The target is a chemoreceptor zinc-binding domain-containing protein from Pseudomonadota.

Target sequence: MNFLEIISAHVRWKQRLLDYIADSSEKLDPALVGADDHCKLGKWIYGEGQAYAGLPHFEKVRAEHANFHKHAAAVVTFVNLGDHATAQQVLNGEYAKTSNSLKREIIVLAQEVGATPEP

Starting minibinder: SYSDEELRAPGVDPDLYRAAVESGAAYDAERKAFWALSPAERKRKFRRENEEEIERARKAWRGEISD

Backbone model:
Amino acid sequence: MNFLEIISAHVRWKQRLLDYIADSSEKLDPALVGADDHCKLGKWIYGEGQAYAGLPHFEKVRAEHANFHKHAAAVVTFVNLGDHATAQQVLNGEYAKTSNSLKREIIVLAQEVGATPEP
Amino acid sequence: SYSDEELRAPGVDPDLYRAAVESGAAYDAERKAFWALSPAERKRKFRRENEEEIERARKAWRGEISD
Repeated sequence: MNFLEIISAHVRWKQRLLDYIADSSEKLDPALVGADDHCKLGKWIYGEGQAYAGLPHFEKVRAEHANFHKHAAAVVTFVNLGDHATAQQVLNGEYAKTSNSLKREIIVLAQEVGATPEP
Repeated sequence: SYSDEELRAPGVDPDLYRAAVESGAAYDAERKAFWALSPAERKRKFRRENEEEIERARKAWRGEISD
């Protein structure tokens, strides 16, 4: 598992959501955005990563990652409803809090499993 | 402006919505400043911020800084 690449992918989600607030002509599906089992991290959590399920930060990563996708889906939902102000408020508020927490927990989990930031 | 039922129908947690509304007014000036940037300026800002976040994550992982 390349945890730095995973962090990078999740860092880029903010730009995708802001791009969607700016231009929602091609509609996103909140159910797909909210699913936490389609991305690389999600597939690892529910697959090979289960070998680490006893580590305290494994469950913290799983929970924060699920919340990350839930908040991203909420942003998309409010844009689809035409409520761009609320979409931005979620992005600046609970989404941002969860994104920061997820990055911290991924780093700690990577250290627990002995992974290095280099390929 | 939304009832709990209106929020839950599309799958939105009502507590998330209330927290977003409560906190959102505090960021109005920052939001206005951000959207006053051109699309190109916003993209450059994101590229710069993303690179900084990735480098901070790399350093924290090596134990060189706290995260």

Every structure and every change in binding described here is a computed prediction, and none has been measured.

Does the binder mutation A57E favour binding or disfavour it? It is predicted to disfavour it strongly. In the starting design, A57 in helix 3 rests against the target's I7, whereas the candidate has no reliable bound arrangement. A longer, charged side chain probably fits poorly against that hydrocarbon surface. The starting design remains the parent, the best design so far and the one that receives new mutations.

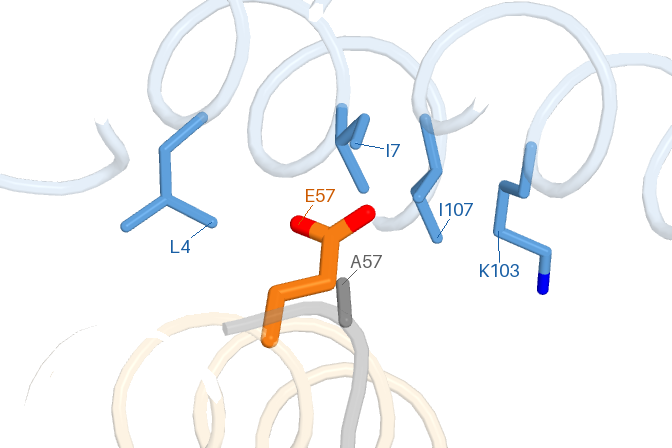
A57E laid onto the parent's pose, with the old side chain gray, the new one orange and target residues L4, I7, K103 and I107 blue. Here and below, any dashes link polar atoms that lie close in one sampled model; the text counts only contacts that most of the models share.

Would the I54Y candidate be preferred over the parent for engaging the target? No, the parent is predicted to bind far better. Its I54, in helix 3, lies against the target's L4 and S8, and with tyrosine there the binder cannot be placed with confidence. The space between the helices may be too tight for a large ring.

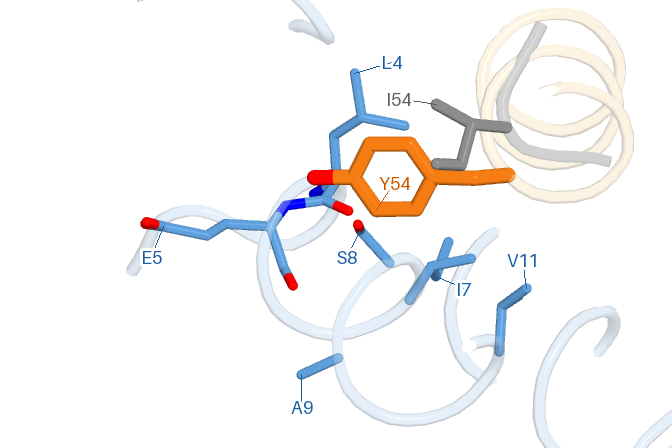
I54Y laid onto the parent's pose, near target residues L4, I7, S8 and V11.

Would A60S likely compromise the binder's hold on the target? Yes, the predicted loss is large. A60 in helix 3 only grazes the target's I107 and Q111, yet the serine candidate has no convincing docked position. A hydroxyl may be unwelcome beside the nonpolar I107, though such light contact does not explain the size of the effect.

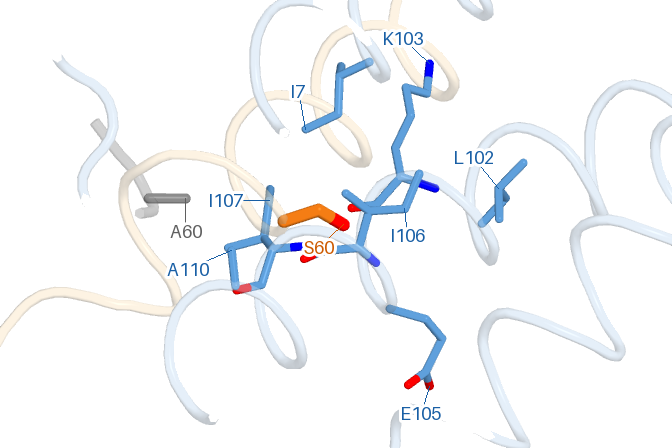
A60S laid onto the parent's pose, near target residues I7, K103, I107 and A110.

With P10L, is binding increased, decreased or unchanged? Predicted binding is increased. P10 in helix 1 touches the target's T77, and leucine keeps that contact while also reaching L81. The added hydrophobic contact plausibly outweighs the loss of packing between the binder's D13 and the target's K70. This candidate becomes the parent.

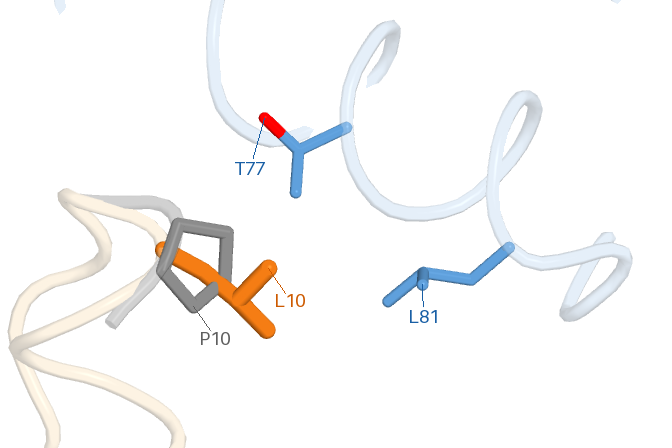
P10L with target residues T77 and L81.

Is the candidate with A20V and R62K worth pursuing for binding? No, it is predicted to bind worse. In helix 2, V20 meets the target's Q89 and V90 just as alanine does, and in helix 3, K62 settles against the target's P117, which arginine only brushes. However, the binder's L16 and W35 lose contact with target residues V90 and L18, respectively. The branched valine may nudge helix 2 outward, but the effects of the two mutations cannot be separated.

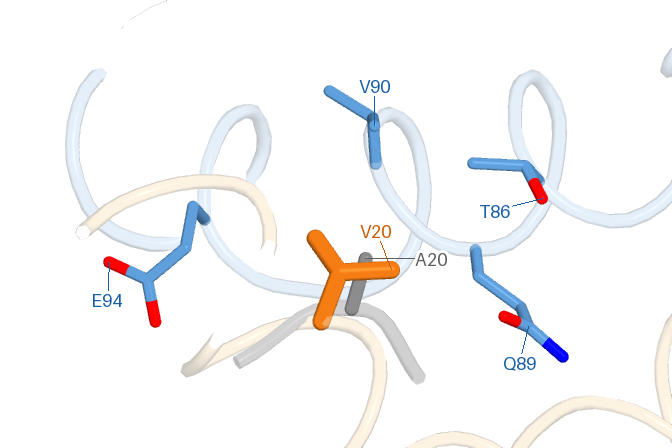
A20V with target residues T86, Q89, V90 and E94.

Does F46L favour binding or disfavour it? It favours it, by prediction. Both phenylalanine and leucine at this helix 3 position lie against the target's Q15 and L18, so the contacts alone do not explain the gain. A smaller, more flexible hydrophobic side chain may simply fit more comfortably. F46L joins P10L in the parent.

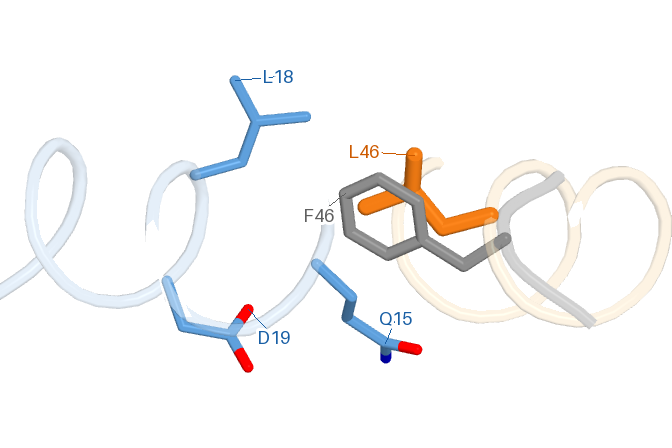
F46L with target residues Q15, L18 and D19.

Would the Y2I candidate be preferred over the parent for engaging the target? No, the parent is expected to bind better. Y2, in the binder's N-terminal loop, covers the target's F78 and L81 and hydrogen-bonds to its D83. Isoleucine only skims the two hydrophobic residues and has no hydroxyl to offer, which suggests that tyrosine's reach and polar tip suit this mixed surface.

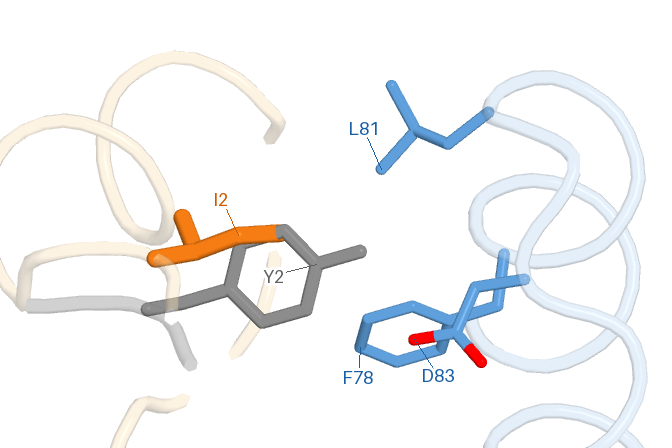
Y2I with target residues F78, L81 and D83.

Would G24L likely compromise the binder's hold on the target? Yes, the modelled hold weakens. G24 in helix 2 scarcely meets the target's Q89, while leucine contacts both Q89 and A85. Nearby, the binder's S23 and Y27 also pick up Q89, and its L16 replaces A19 against the target's E94. The new contacts do not account for a loss, although the reshuffling hints that the helix must shift to make room.

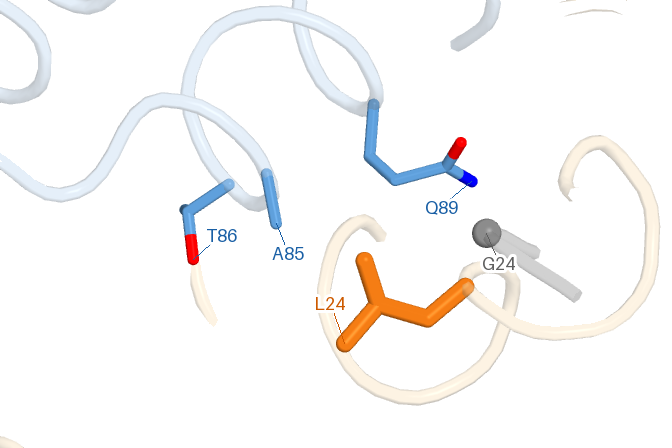
G24L with target residues A85, T86 and Q89.

Does W35I leave binding increased, decreased or unchanged? Computed binding is greatly decreased. W35 in helix 2 spreads over the target's I21, A22 and Q88 and forms a hydrogen bond with Q88. Isoleucine makes no lasting contact, presumably because it is too short and its side chain cannot donate a hydrogen bond. Gains elsewhere, including a salt bridge from the binder's D13 to the target's K70, do not compensate.

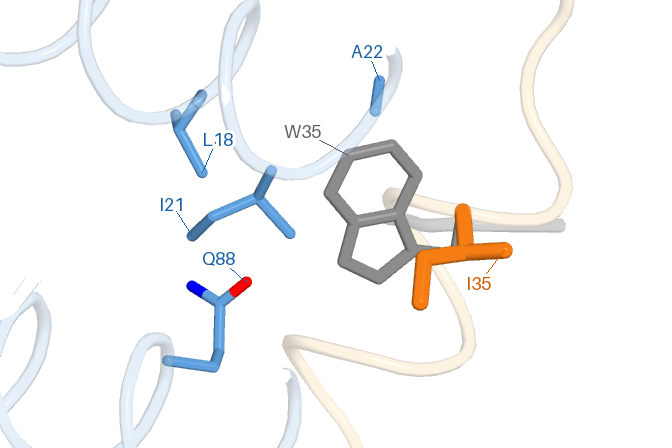
W35I with target residues L18, I21, A22 and Q88.

Is the W61R candidate worth pursuing for binding? No, it is predicted to bind far worse. W61 in helix 3 nestles among the target's F3, L4, I107, A110, Q111, A115, T116 and P117. It hydrogen-bonds to the backbone of A115, and its own backbone bonds to Q111. With arginine, no dependable complex emerges, probably because this largely nonpolar pocket is a poor place for a charge.

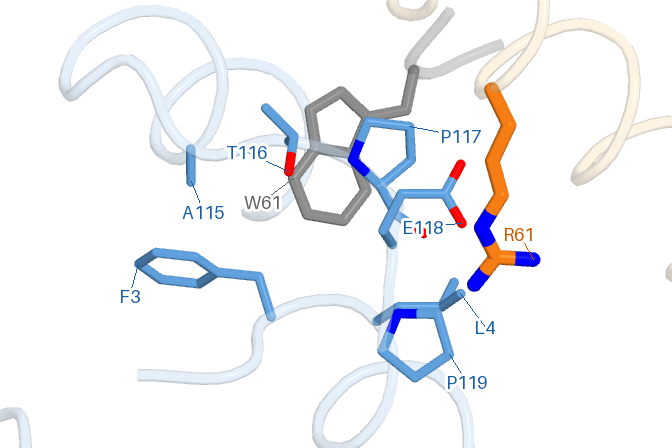
W61R laid onto the parent's pose, near target residues F3, L4, A115, T116 and P117.

Does W35Y favour binding or disfavour it? It disfavours it heavily in the prediction. Tyrosine preserves the hydrogen bond from helix 2 to the target's Q88 but gives up tryptophan's packing against I21, A22 and Q88. Taken with W35I, this suggests that neither hydrophobicity nor a hydrogen bond is enough, and that the site needs the broad indole surface.

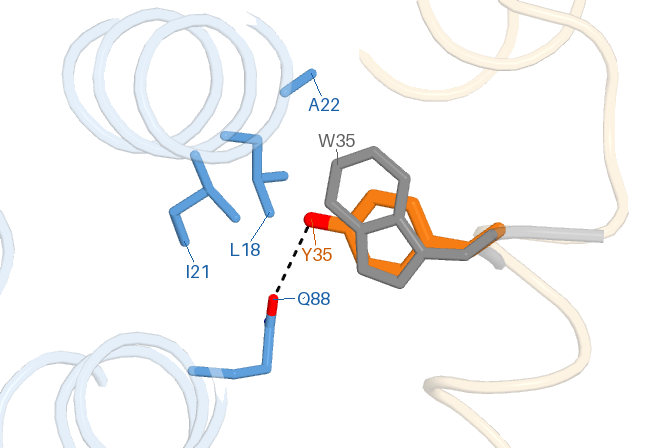
W35Y with target residues L18, I21, A22 and Q88.

Would the candidate with I54V and R58E be preferred over the parent for engaging the target? No, neither is predicted to bind better. In this parent, I54 touches the target's S8 and V11, and the shorter valine keeps only S8. A turn further along helix 3, E58 leans on the target's L4, where arginine only brushes L4 and P117. The binder's D13 also gains a salt bridge to the target's K70. Small gains and losses may cancel, and neither mutation is kept.

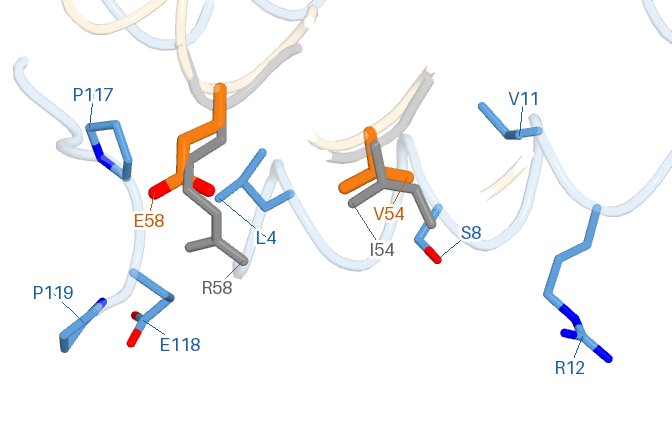
I54V and R58E with target residues L4, S8, V11 and P117.

Would W61Y likely compromise the binder's hold on the target? Unlikely, as the predicted hold stays about the same. Of tryptophan's many target partners, tyrosine retains only A110 and Q111, including the backbone hydrogen bond to Q111. The binder's neighbouring A60, however, now presses against the target's I107 and makes its own backbone bond to Q111. An uncharged ring and this local adjustment may together cover the loss. The parent keeps W61.

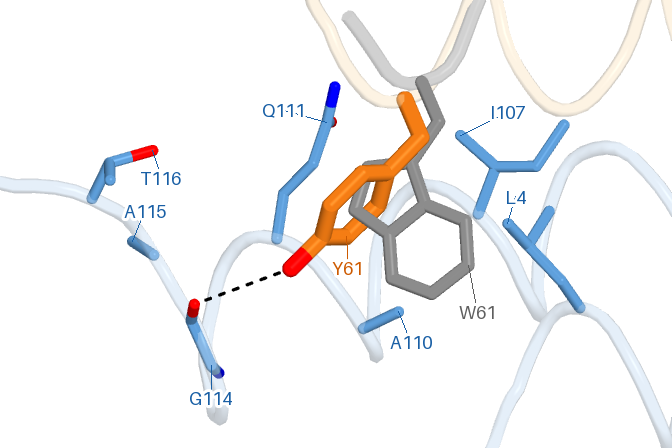
W61Y with target residues L4, I107, A110, Q111 and A115.

With W61K and R62V together, is binding increased, decreased or unchanged? Predicted binding is sharply decreased. K61 loses all of tryptophan's pocket contacts, V62 loses arginine's contact with the target's P117, and neither finds a stable replacement. Even helix 2 loosens, with the binder's R31 and W35 giving up interactions with the target's Q88. Given W61R, the charge at position 61 is the likelier cause, though this candidate does not isolate it.

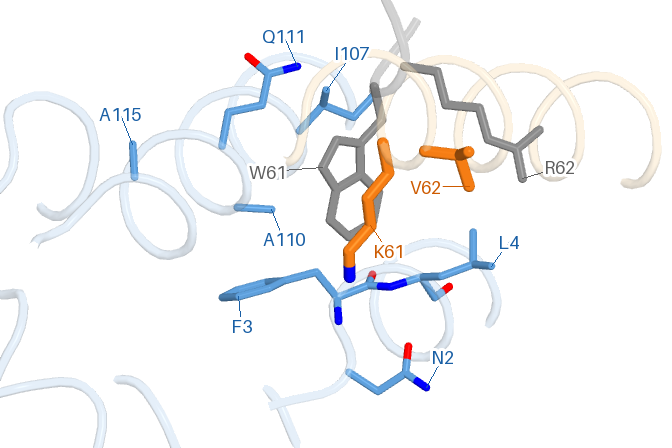
W61K and R62V with target residues F3, L4, I107, A110, Q111 and A115.

Is the candidate with D28E and N50A worth pursuing for binding? Yes, it is predicted to bind better. Position 28 in helix 2 has no persistent target contact with either side chain. N50 in helix 3 touches the target's V11 and hydrogen-bonds to Q15, whereas alanine merely grazes V11 and R12, and the binder's W35 also loses its packing against the target's Q88. The contacts therefore do not explain the gain. Both new residues favour helices more than the old ones, which might help, but neither can be credited alone. Both pass into the parent.

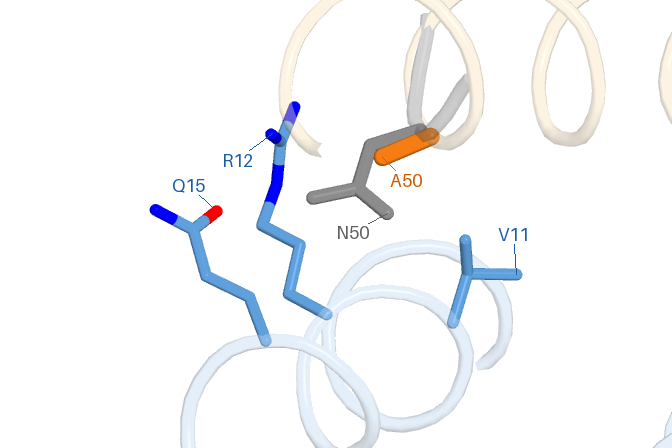
N50A with target residues V11, R12 and Q15.

Does combining I54V with W61R favour binding or disfavour it? It is predicted to disfavour it strongly. In the parent, I54 rests on the target's S8 and V11 and W61 fills its pocket, but the candidate has no trustworthy bound position. W61R is very damaging alone, while I54V is tolerated alongside R58E, so the arginine is probably responsible.

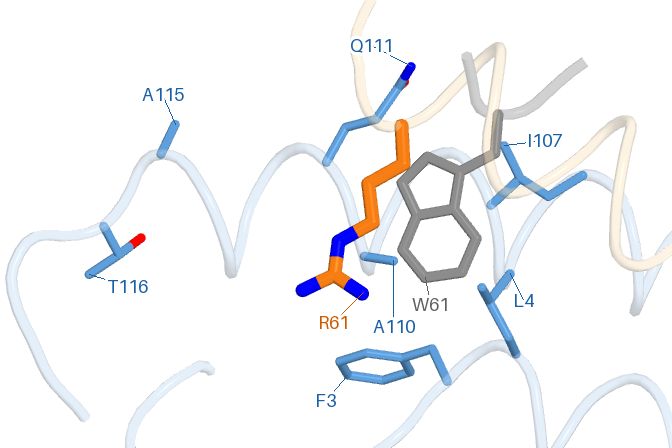
W61R with target residues F3, L4, I107, A110, Q111 and A115.

Would the candidate with Y27H and R31W be preferred over the parent for engaging the target? No, their computed binding is about equal. Along helix 2, H27 takes over tyrosine's contact with the target's N92, and W31 takes over arginine's with Q88. Elsewhere, the binder's Y2 slips off the target's L81. The two polar target residues seem to accept quite different partners, at least in this pairing. The parent stays as it is.

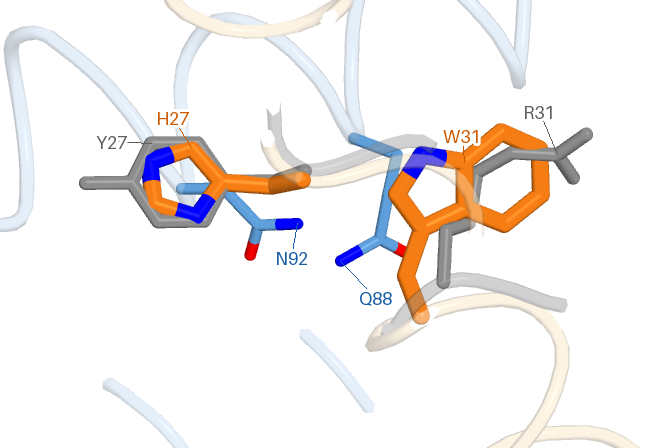
Y27H and R31W with target residues Q88 and N92.

Would L16E together with L46Y likely compromise the binder's hold on the target? Yes, the hold is expected to weaken severely. L16 in helix 2 lies against the target's K70, H71 and V90, and L46 in helix 3 against its Q15 and L18. With both replaced, the binder's placement becomes uncertain. Glutamate may bury a charge near V90, and tyrosine restores a ring where leucine outperforms phenylalanine, so either or both could be at fault.

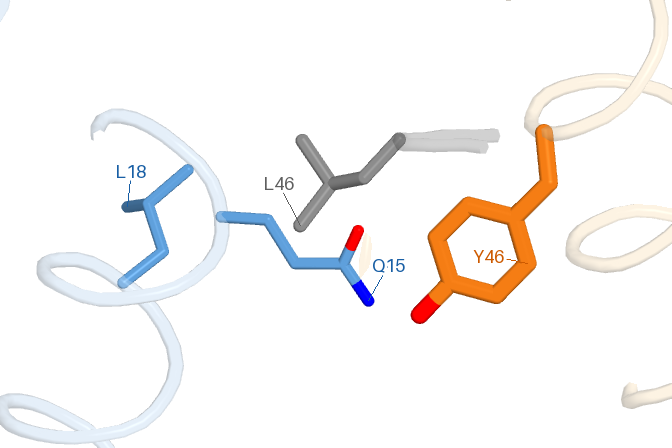
L46Y laid onto the parent's pose, near target residues Q15 and L18.

Does A60L leave binding increased, decreased or unchanged? Predicted binding is increased. Where alanine in helix 3 hardly reaches the target's I107 and Q111, leucine sits against I107. The binder's S23 also gains a hydrogen bond to the target's E94. Together with the poor result for serine, this suggests that I107 is best met by a nonpolar side chain long enough to reach it. A60L is kept.

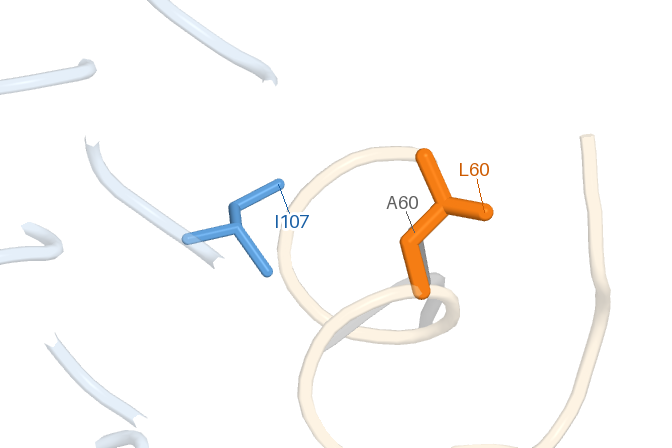
A60L with target residue I107.

The best design overall carries P10L, D28E, F46L, N50A and A60L, and it is predicted to bind far better than the starting design, with a confidently modelled interface.

Final sequence: SYSDEELRALGVDPDLYRAAVESGAAYEAERKAFWALSPAERKRKLRREAEEEIERARKLWRGEISD

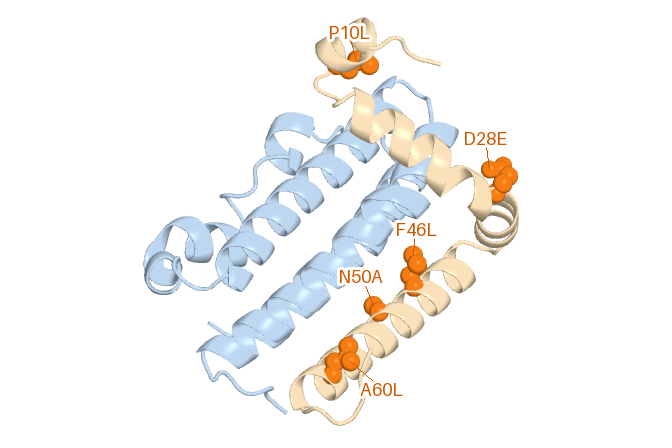
The whole final complex, with the target pale blue, the binder pale orange and the side chains that differ from the start as orange spheres.

Against this target, the predictions favour a binder with two aromatic anchors. Position 35 wants tryptophan, which covers the target's L18, I21 and A22 and hydrogen-bonds to Q88, and neither isoleucine nor tyrosine can stand in. Position 61 wants an uncharged ring, tryptophan or tyrosine, at the pocket by the target's A110 and Q111. Tyrosine at position 2 supports these anchors by joining packing on the target's F78 and L81 to a hydrogen bond with D83.

Around them, the predictions favour nonpolar side chains matched to the space available. Leucine suits position 10 against the target's L81, position 46 against Q15 and L18, and position 60 against I107. Position 54 prefers a compact branched side chain, glycine at 24 and alanine at 57 are worth keeping, and E28 and A50 help as a pair. Positions 27 and 31 appear more tolerant.

The changes to avoid are a charge at 57 or 61, serine at 60, and extra bulk at 24 or 54. Glutamate at 16, valine at 20 and tyrosine at 46 are also suspect, although each appears only alongside another mutation.